Target: formylglycine-generating enzyme family protein, from Cyanophyceae: MLQYSSHFKNEVAPVENISWVDAIEFCDRLSKLTGRNYRLPSEAEWEYACLGGKSTRYYFGDKISSDFANYDGRFQYESEASVKYRDKTTPVGTFSPNNFGLYDMHGNVWEWCADPWHKDYRGRPTNASVWDLGGDPQYRVLRGGSWNHDAWECRATNRRKDPFVNWYNYYGFRIALSK
Binder, starting design: MRRRLTFRASSSVDGVFILQVEKVPSDDPDEWEIRLSVSTPLDDGTRTVEETIVVFGPDGELVSVEESVEVVDDDD

The two are predicted to dock like this:
Amino acid sequence: MLQYSSHFKNEVAPVENISWVDAIEFCDRLSKLTGRNYRLPSEAEWEYACLGGKSTRYYFGDKISSDFANYDGRFQYESEASVKYRDKTTPVGTFSPNNFGLYDMHGNVWEWCADPWHKDYRGRPTNASVWDLGGDPQYRVLRGGSWNHDAWECRATNRRKDPFVNWYNYYGFRIALSK
Amino acid sequence: MRRRLTFRASSSVDGVFILQVEKVPSDDPDEWEIRLSVSTPLDDGTRTVEETIVVFGPDGELVSVEESVEVVDDDD
Repeated sequence: MLQYSSHFKNEVAPVENISWVDAIEFCDRLSKLTGRNYRLPSEAEWEYACLGGKSTRYYFGDKISSDFANYDGRFQYESEASVKYRDKTTPVGTFSPNNFGLYDMHGNVWEWCADPWHKDYRGRPTNASVWDLGGDPQYRVLRGGSWNHDAWECRATNRRKDPFVNWYNYYGFRIALSK
Repeated sequence: MRRRLTFRASSSVDGVFILQVEKVPSDDPDEWEIRLSVSTPLDDGTRTVEETIVVFGPDGELVSVEESVEVVDDDD
């Protein structure tokens, strides 16, 4: 008998129906209430955290299946061993974390990053800071794919943009806490 | 609009912790619960897990903060 889920005290799902503006306001409010520096991660921080020291398409390797992530498995790009379409978010802990202890970096919900959209990488910072020069600030970066998007969209390096006021039940976020 | 939020632990790189924001099922719709969980690897193959539970009232006032620390094996 497998008891994998028993090591989590509470099963919770990621927040969805969140605009970039909502995420920023949440971070600002949490920072004021706690006296700490909570913010959206930069796109560079997100991607680094996603891979956990790997250089593969996904933190678990170059192949994906529905045993590794919650994504729309109805559209296969390769011969994936197991595919599902769950039509909803899944609780954190349904899948194994990456080397940094982070869950659901591929699929579940798209995650807002702080950066405005840039079409290419010319002039991007050489560090992990937010790239806020020269971009289109009406659009913000989303990463990771979602329960409603295919395997290819869930790759660590794939990028999405949307207007910063838009929200969907497959848009969420995670936060960064700075020293 | 009210949301219940729980953050799941992330590892720190260069003093930056990455946290997932999560909904928590609740019997009390008038409170927000935020659970922050920060996981830090140690040299001996274990990790510390620090949990902070922050509860907000319906008007966004701070109701409580609880903190705990636990050491767990990395292979769990």

The structures and outcomes below are all computed: each effect reflects how a structure prediction model scores the interface, and no experiment has confirmed any of them.

Trial 1: Arg3Asp/Phe17Trp/Gln20Thr

Problem: The starting design is the first incumbent. Two mutations fall in binder loops (positions 3 and 20) and one in its first strand (17). What does the triple change do to predicted binding?

Solution: It is predicted to be harmless, with no real change, so the incumbent stays. Arg3 has no steady target contact, and Asp3 only grazes the target's Tyr4. Trp17 keeps the backbone-backbone hydrogen bond with the target's Leu177 and adds contact with Lys179. Gln20 rests against the target's Arg174, while Thr20 hydrogen-bonds to it. Probably the swaps cost little because both key partners, Leu177 and Arg174, are still engaged.

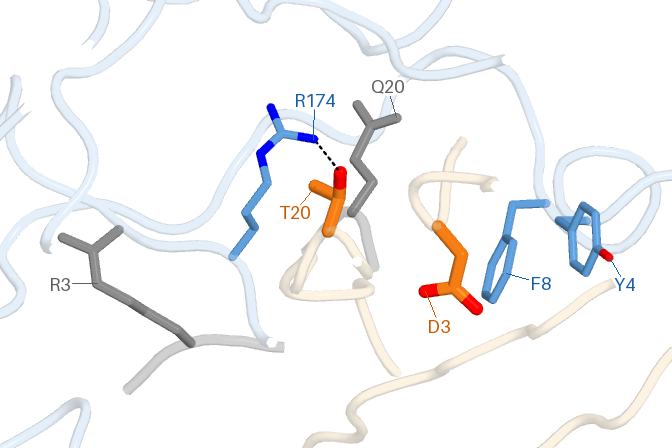
Close-up of Arg3Asp and Gln20Thr, old side chains gray, new ones orange and target residues Tyr4, Phe8 and Arg174 blue, with the old binder laid onto the new pose. Dashes in these pictures mark polar contacts in a single prediction; some don't hold up in repeat predictions, and the text doesn't count them.

Trial 2: Val21Pro/Glu22Gln/Lys23Arg/Leu62Ile

Problem: Positions 21 to 23 run from a binder loop into its second strand, and 62 lies in a distant loop. Does the modelled interface gain or lose from this set?

Solution: The modelled interface improves, and all four mutations are carried forward. Pro21 still covers the target's Phe173 and Arg174 but gives up Val15. Gln22 touches its surroundings only lightly. Lys23 had a salt bridge with the target's Glu16; Arg23 instead hydrogen-bonds to Ser6, keeping its backbone-backbone bond with Ala13. Ile62 now sits against Met1, Arg29 and Leu33, where Leu62 reached nothing steadily. That added apolar contact may help, but the four cannot be separated.

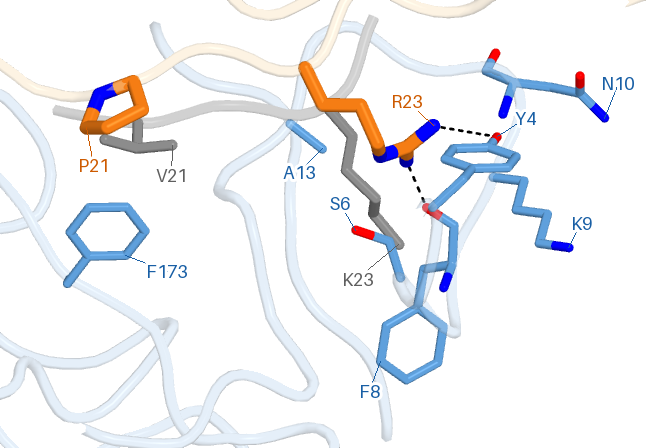
Close-up of Lys23Arg and Val21Pro, with target residues Tyr4, Ser6, Phe8, Lys9, Asn10, Ala13 and Phe173.

Trial 3: Phe7Ile/Pro21Trp/Gln22Ile

Problem: Three larger or smaller apolar side chains enter at a loop position (7), beside the strand (21) and in the second strand (22). Is the new incumbent more likely to bind with them?

Solution: It is less likely to bind, by the model, and the incumbent stays. Trp21 keeps Phe173 and Arg174 of the target and adds a side-chain hydrogen bond to the backbone of Phe173. The other two give ground: Phe7 had leaned on the target's Val92, but Ile7 reaches nothing steadily, nor does Ile22. Nearby, binder Val13 loses Tyr48 and Val24 loses Val12. Loss of the aromatic ring at 7 may contribute, though the trial does not isolate it.

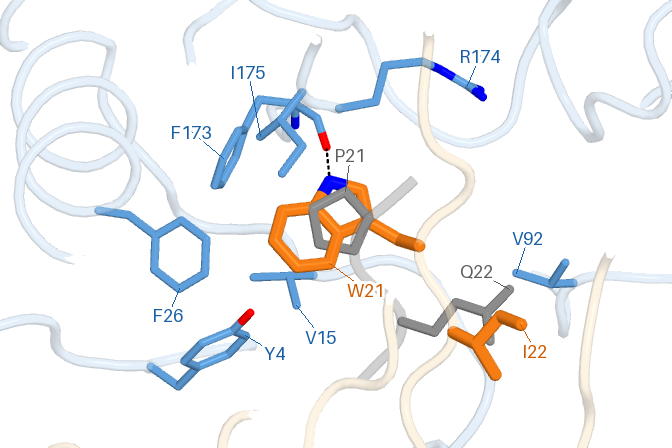
Close-up of Pro21Trp and Gln22Ile, with target residues Tyr4, Val15, Phe26, Val92, Phe173, Arg174 and Ile175.

Trial 4: Glu61Pro

Problem: Glu61 sits in a binder loop near the target's first residues. What happens when proline replaces it?

Solution: Predicted binding is weaker, and the mutation is dropped. The contacts do not explain this: Glu61 brushes the target's Met1, and Pro61 brushes Met1 and Arg29. A plausible inference is that proline, which restricts the backbone, suits this loop poorly.

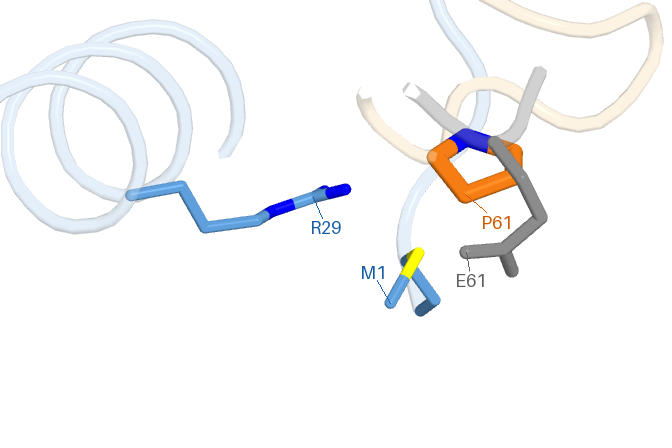
Close-up of Glu61Pro, with target residues Met1 and Arg29.

Trial 5: Glu67Met

Problem: Glu67, in the binder's fifth strand, becomes the uncharged Met. How much does the charge matter?

Solution: Hardly at all, by the model; the change is expected to leave affinity as it was, and the incumbent is kept. Glu67 touches the target's Thr34 and forms a salt bridge with Arg36. Met67 keeps Thr34 and loses the salt bridge. The charge pair therefore looks expendable here, perhaps because it lies at a solvent-exposed edge.

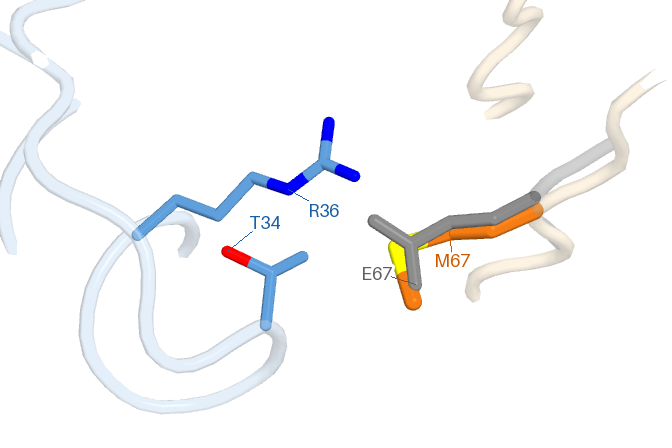
Close-up of Glu67Met, with target residues Thr34 and Arg36.

Trial 6: Leu5Phe/Leu19Ala/Leu36Gln/Glu67Asp

Problem: Here a loop residue (5) and three strand residues (19, 36, 67) change together. Do they enhance or reduce expected affinity?

Solution: They are expected to reduce it greatly, so none is kept. In the incumbent, Leu19 lies against the target's Ile175 and Leu177 and shares a backbone-backbone hydrogen bond with Ile175, while Leu36 covers Tyr38 and Ile175. The model finds no dependable pose for the mutant, so its contacts cannot be read. Shrinking one apolar side chain and making another polar probably suits this greasy patch badly, but the blame cannot be divided.

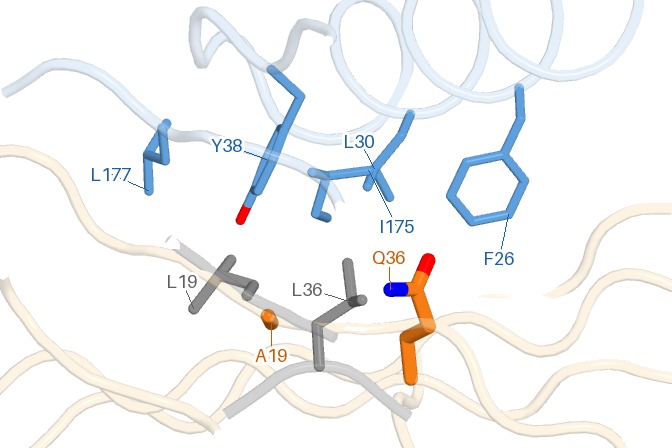
Close-up of Leu19Ala and Leu36Gln, with target residues Phe26, Leu30, Tyr38, Ile175 and Leu177.

Trial 7: Ala9Ile/Gly15Glu/Asp59Gln

Problem: All three positions are in binder loops, and two of them receive much bulkier side chains. Is this harmless?

Solution: No: it is predicted to be harmful, and the incumbent stands. Ala9 only grazes the target's Leu102, and Asp59 has no steady contact. Gly15 matters more visibly, through a backbone-backbone hydrogen bond with the target's Lys179. The mutant has no reliable pose to inspect. Bulk at the glycine may disturb that close approach, though three mutations came together.

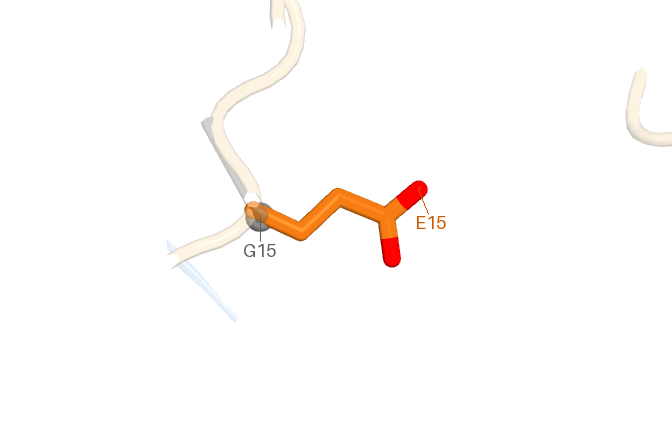
Close-up of Gly15Glu, with no target residue close enough to be drawn.

Trial 8: Gly15Phe/Gln22Val/Arg23Pro/Phe56Ser

Problem: Gly15 changes again, now to Phe, alongside two residues of the second strand and one of the fourth. How does the modelled interface respond?

Solution: It deteriorates badly, and the incumbent remains. Arg23 had hydrogen-bonded to the target's Ser6 and paired through its backbone with Ala13; Phe56 had rested on Phe26. What replaces these is unknown, since the predicted pose is unreliable. Pro23 cannot offer arginine's charged, polar side chain to Ser6, which may be part of the loss.

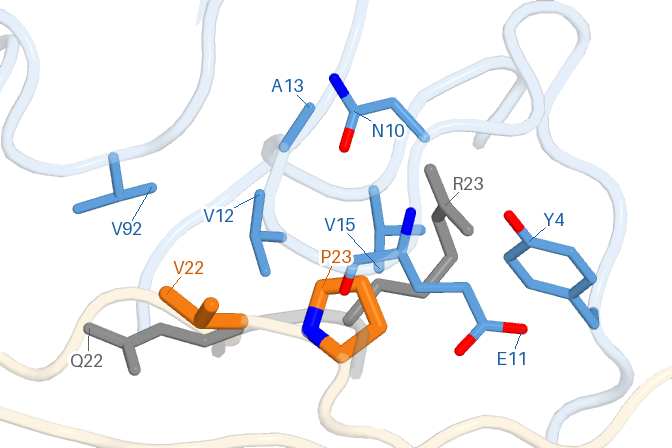
Close-up of Arg23Pro and Gln22Val, with target residues Tyr4, Asn10, Glu11, Val12, Ala13, Val15 and Val92.

Trial 9: Leu19Ile

Problem: Leu19, in the first strand, is exchanged for its isomer Ile, with nothing else altered. Can so small a change register?

Solution: It registers strongly: predicted binding is far stronger, and Ile19 joins the incumbent. The listed contacts do not explain it. Before and after, residue 19 shares a backbone-backbone hydrogen bond with the target's Ile175 and sits against Ile175 and Leu177. One inference is that Ile, branched next to the backbone, is better suited to a strand.

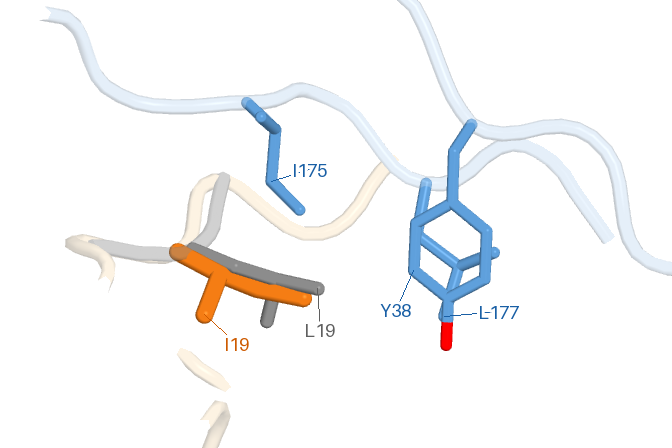
Close-up of Leu19Ile, with target residues Tyr38, Ile175 and Leu177.

Trial 10: Arg2Thr/Gln20Trp/Pro21Ile/Arg23Ser

Problem: Three mutations cluster at positions 20, 21 and 23, with a fourth near the start of the chain. Does the interface tolerate them?

Solution: By the model it does not; the combination is far less likely to bind and is discarded. In the incumbent, Gln20 touches the target's Val92 and Arg174, Pro21 covers Phe173 and Arg174, and Arg23 hydrogen-bonds to Tyr4 and Ser6. Arg2 has no steady contact. The mutant pose is too uncertain to read. Serine's short, uncharged side chain probably cannot replace Arg23, but this is only one candidate cause.

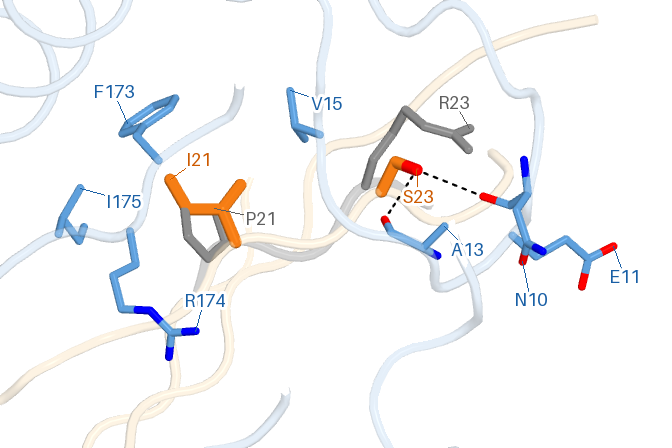
Close-up of Arg23Ser and Pro21Ile, with target residues Asn10, Glu11, Ala13, Val15, Phe173, Arg174 and Ile175.

Trial 11: Phe17Trp

Problem: Trp17 returns, alone this time, in the first strand. Is one aromatic residue as good as the other?

Solution: Much the same, by the model: the mutation is predicted to be harmless and the incumbent stays. Both residues keep the backbone-backbone hydrogen bond with the target's Leu177 and lie against Lys179; Phe17 also has side-chain contact with Leu177. The shared aromatic character probably accounts for the near tie.

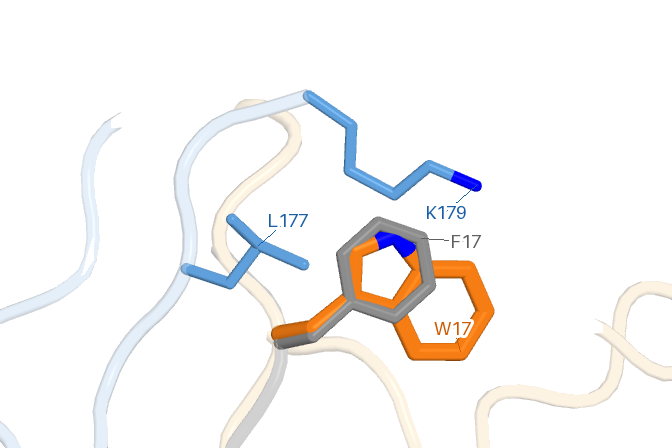
Close-up of Phe17Trp, with target residues Leu177 and Lys179.

Trial 12: Arg3Asp/Phe7Asp/Gln20Glu/Pro21Ser

Problem: Two new acids enter at loop positions 3 and 7, a third replaces Gln20, and Pro21 becomes Ser. Arg174 of the target is basic. Does the added negative charge pay?

Solution: It does not; expected affinity falls sharply and the incumbent is kept. Glu20 does form a salt bridge with the target's Arg174, and it hydrogen-bonds to the backbone of Tyr103, but contact with Val92 is gone. Ser21 hydrogen-bonds to the backbone of Phe173 yet covers less of the target than Pro21. Asp7 merely grazes Phe100, and binder Glu61 loses its salt bridge with Arg29. Gaining a charge pair evidently does not offset the rest, whichever mutation is chiefly responsible.

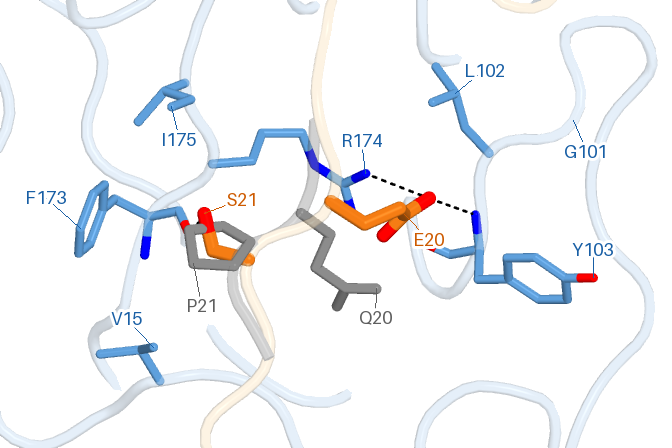
Close-up of Gln20Glu and Pro21Ser, with target residues Val15, Gly101, Leu102, Tyr103, Phe173, Arg174 and Ile175.

Trial 13: Gln20Asn

Problem: Asn has the same amide group as Gln on a shorter side chain. Does position 20 notice?

Solution: Very much so: the modelled interface deteriorates severely, and Gln20 is retained. Asn20 hydrogen-bonds to Arg174 and to the backbones of Gly101 and Tyr103 on the target, but leaves Val92. The whole pose shifts as well, costing binder Ile19 its contact with Leu177 and Val65 its contact with Leu30. The shorter reach of Asn is a likely reason.

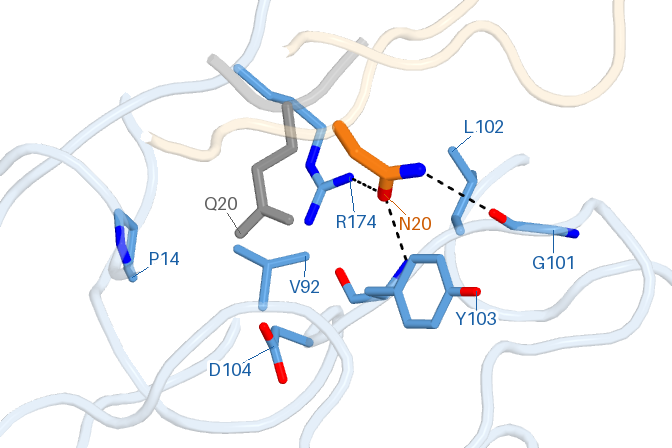
Close-up of Gln20Asn, with target residues Pro14, Val92, Gly101, Leu102, Tyr103, Asp104 and Arg174.

Trial 14: Glu61Ala

Problem: In the present incumbent, loop residue Glu61 is replaced by small, uncharged Ala. What is the effect?

Solution: The mutation is predicted to be harmless, leaving the incumbent in place. Glu61 forms a salt bridge with the target's Arg29, and Ala61 touches nothing steadily. That charge pair seems to add little, so the penalty for Pro61 probably came from proline itself rather than from losing Glu.

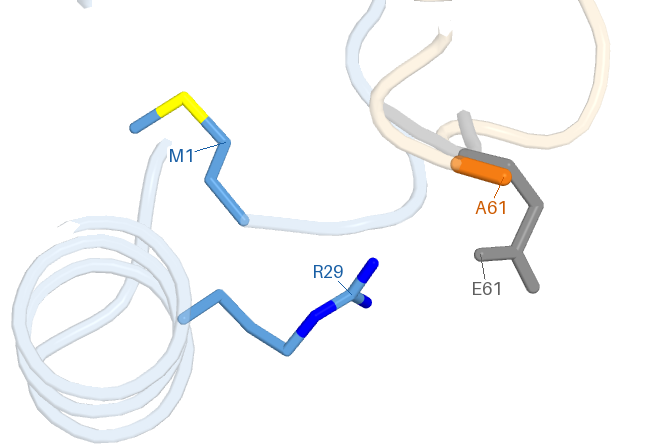
Close-up of Glu61Ala, with target residues Met1 and Arg29.

Trial 15: Arg3Lys

Problem: One basic residue replaces another in the loop at position 3. Does predicted binding move?

Solution: It barely moves, and the incumbent stays. Neither Arg3 nor Lys3 makes a steady target contact, and the positive charge is conserved, so little change is to be expected.

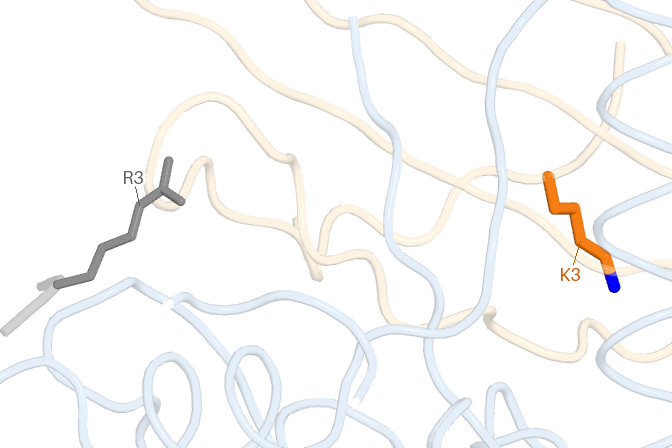
Close-up of Arg3Lys, the old binder laid onto the new pose, with no target residue close enough to be drawn.

Trial 16: Phe7Tyr/Val38Glu/Phe56Leu

Problem: Position 7 keeps an aromatic ring, 56 in the fourth strand stays apolar, and 38 in the third strand goes from apolar to acidic. Better or worse?

Solution: Better: predicted binding is stronger, and all three mutations enter the incumbent. Val38 had no steady contact, whereas Glu38 forms salt bridges with the target's Arg36 and Lys179. Tyr7 only skims Tyr103, and Leu56 gives up Phe26. Elsewhere Gln20 gains a hydrogen bond to Asp104. An acid facing two basic residues is a sensible explanation, but no trial tests Glu38 alone.

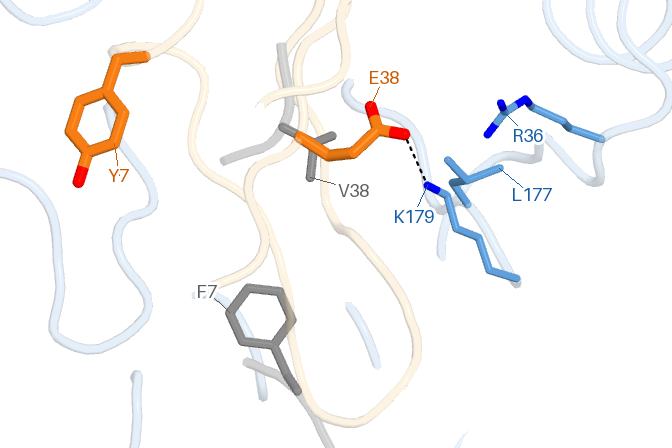
Close-up of Phe7Tyr and Val38Glu, the old binder laid onto the new pose, with target residues Arg36, Leu177 and Lys179.

Trial 17: Ile18Leu/Leu56Gln/Glu61Asp

Problem: An isomer swap in the first strand joins a polar residue at 56 and a shorter acid at 61. Is this combination helpful?

Solution: It is predicted to be very harmful, so the incumbent holds. Leu18 keeps the target's Ala49, Leu102 and Ala176 but loses Arg174. Gln56 gains Tyr4, and Asp61 gains a salt bridge with Arg29. Meanwhile Gln20 drops both Val92 and Asp104. The displaced Gln20 may matter more than the new polar contacts, but the cause is not isolated.

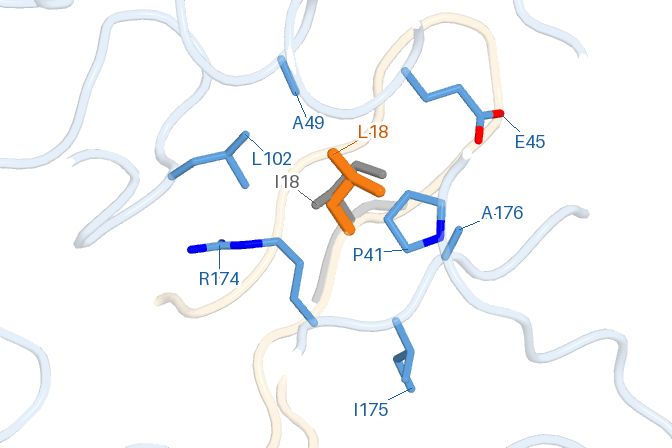
Close-up of Ile18Leu, with target residues Pro41, Glu45, Ala49, Leu102, Arg174, Ile175 and Ala176.

The best design

The incumbent from trial 16 is the overall best, and its predicted binding is far stronger than the starting design's. It carries Phe7Tyr/Leu19Ile/Val21Pro/Glu22Gln/Lys23Arg/Val38Glu/Phe56Leu/Leu62Ile.

Binder, final design: MRRRLTYRASSSVDGVFIIQPQRVPSDDPDEWEIRLSESTPLDDGTRTVEETIVVLGPDGEIVSVEESVEVVDDDD

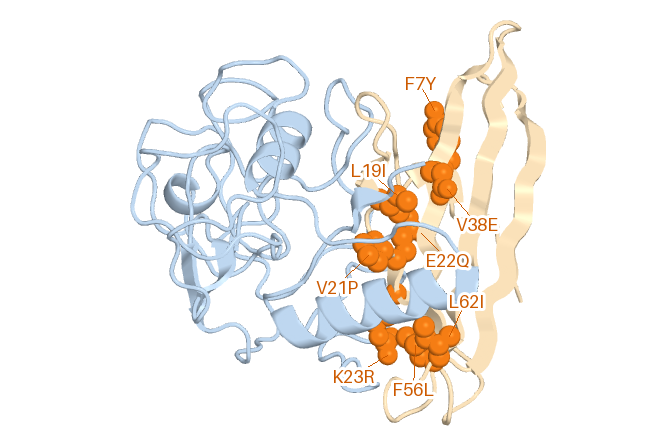
The whole final complex, target pale blue and binder pale orange, with the side chains that differ from the start as orange spheres.

What this target wants from a binder

The predictions favor a first strand that pairs with the target's Ile175 and Leu177. Position 19 wants Ile, the clearest single gain; position 17 accepts Phe or Trp. Ile18 fills an apolar site near Ala49, Leu102 and Ala176, and its replacement by Leu appears only in a losing combination.

Position 20 wants Gln, touching both Val92 and Arg174. Asn alone is heavily penalized, and the losing set with Glu shows that extra polar bonds need not compensate. Thr was neutral, but only in the starting design, where Gln20 did not yet touch Val92.

Other preferences are more tentative because mutations came together. Pro21 and Arg23 belong to an improving set, and every set replacing them does worse. Glu38 suits the basic pair Arg36 and Lys179. Leu36 offers apolar cover for Tyr38 and Ile175, and Gly15 is best left small.

Not every charge pair earns its place: Glu67 and Glu61 can each lose theirs at little predicted cost, and position 3 is permissive. The predictions advise against proline at 61, and they give reason for caution about polar residues at 36 and 56.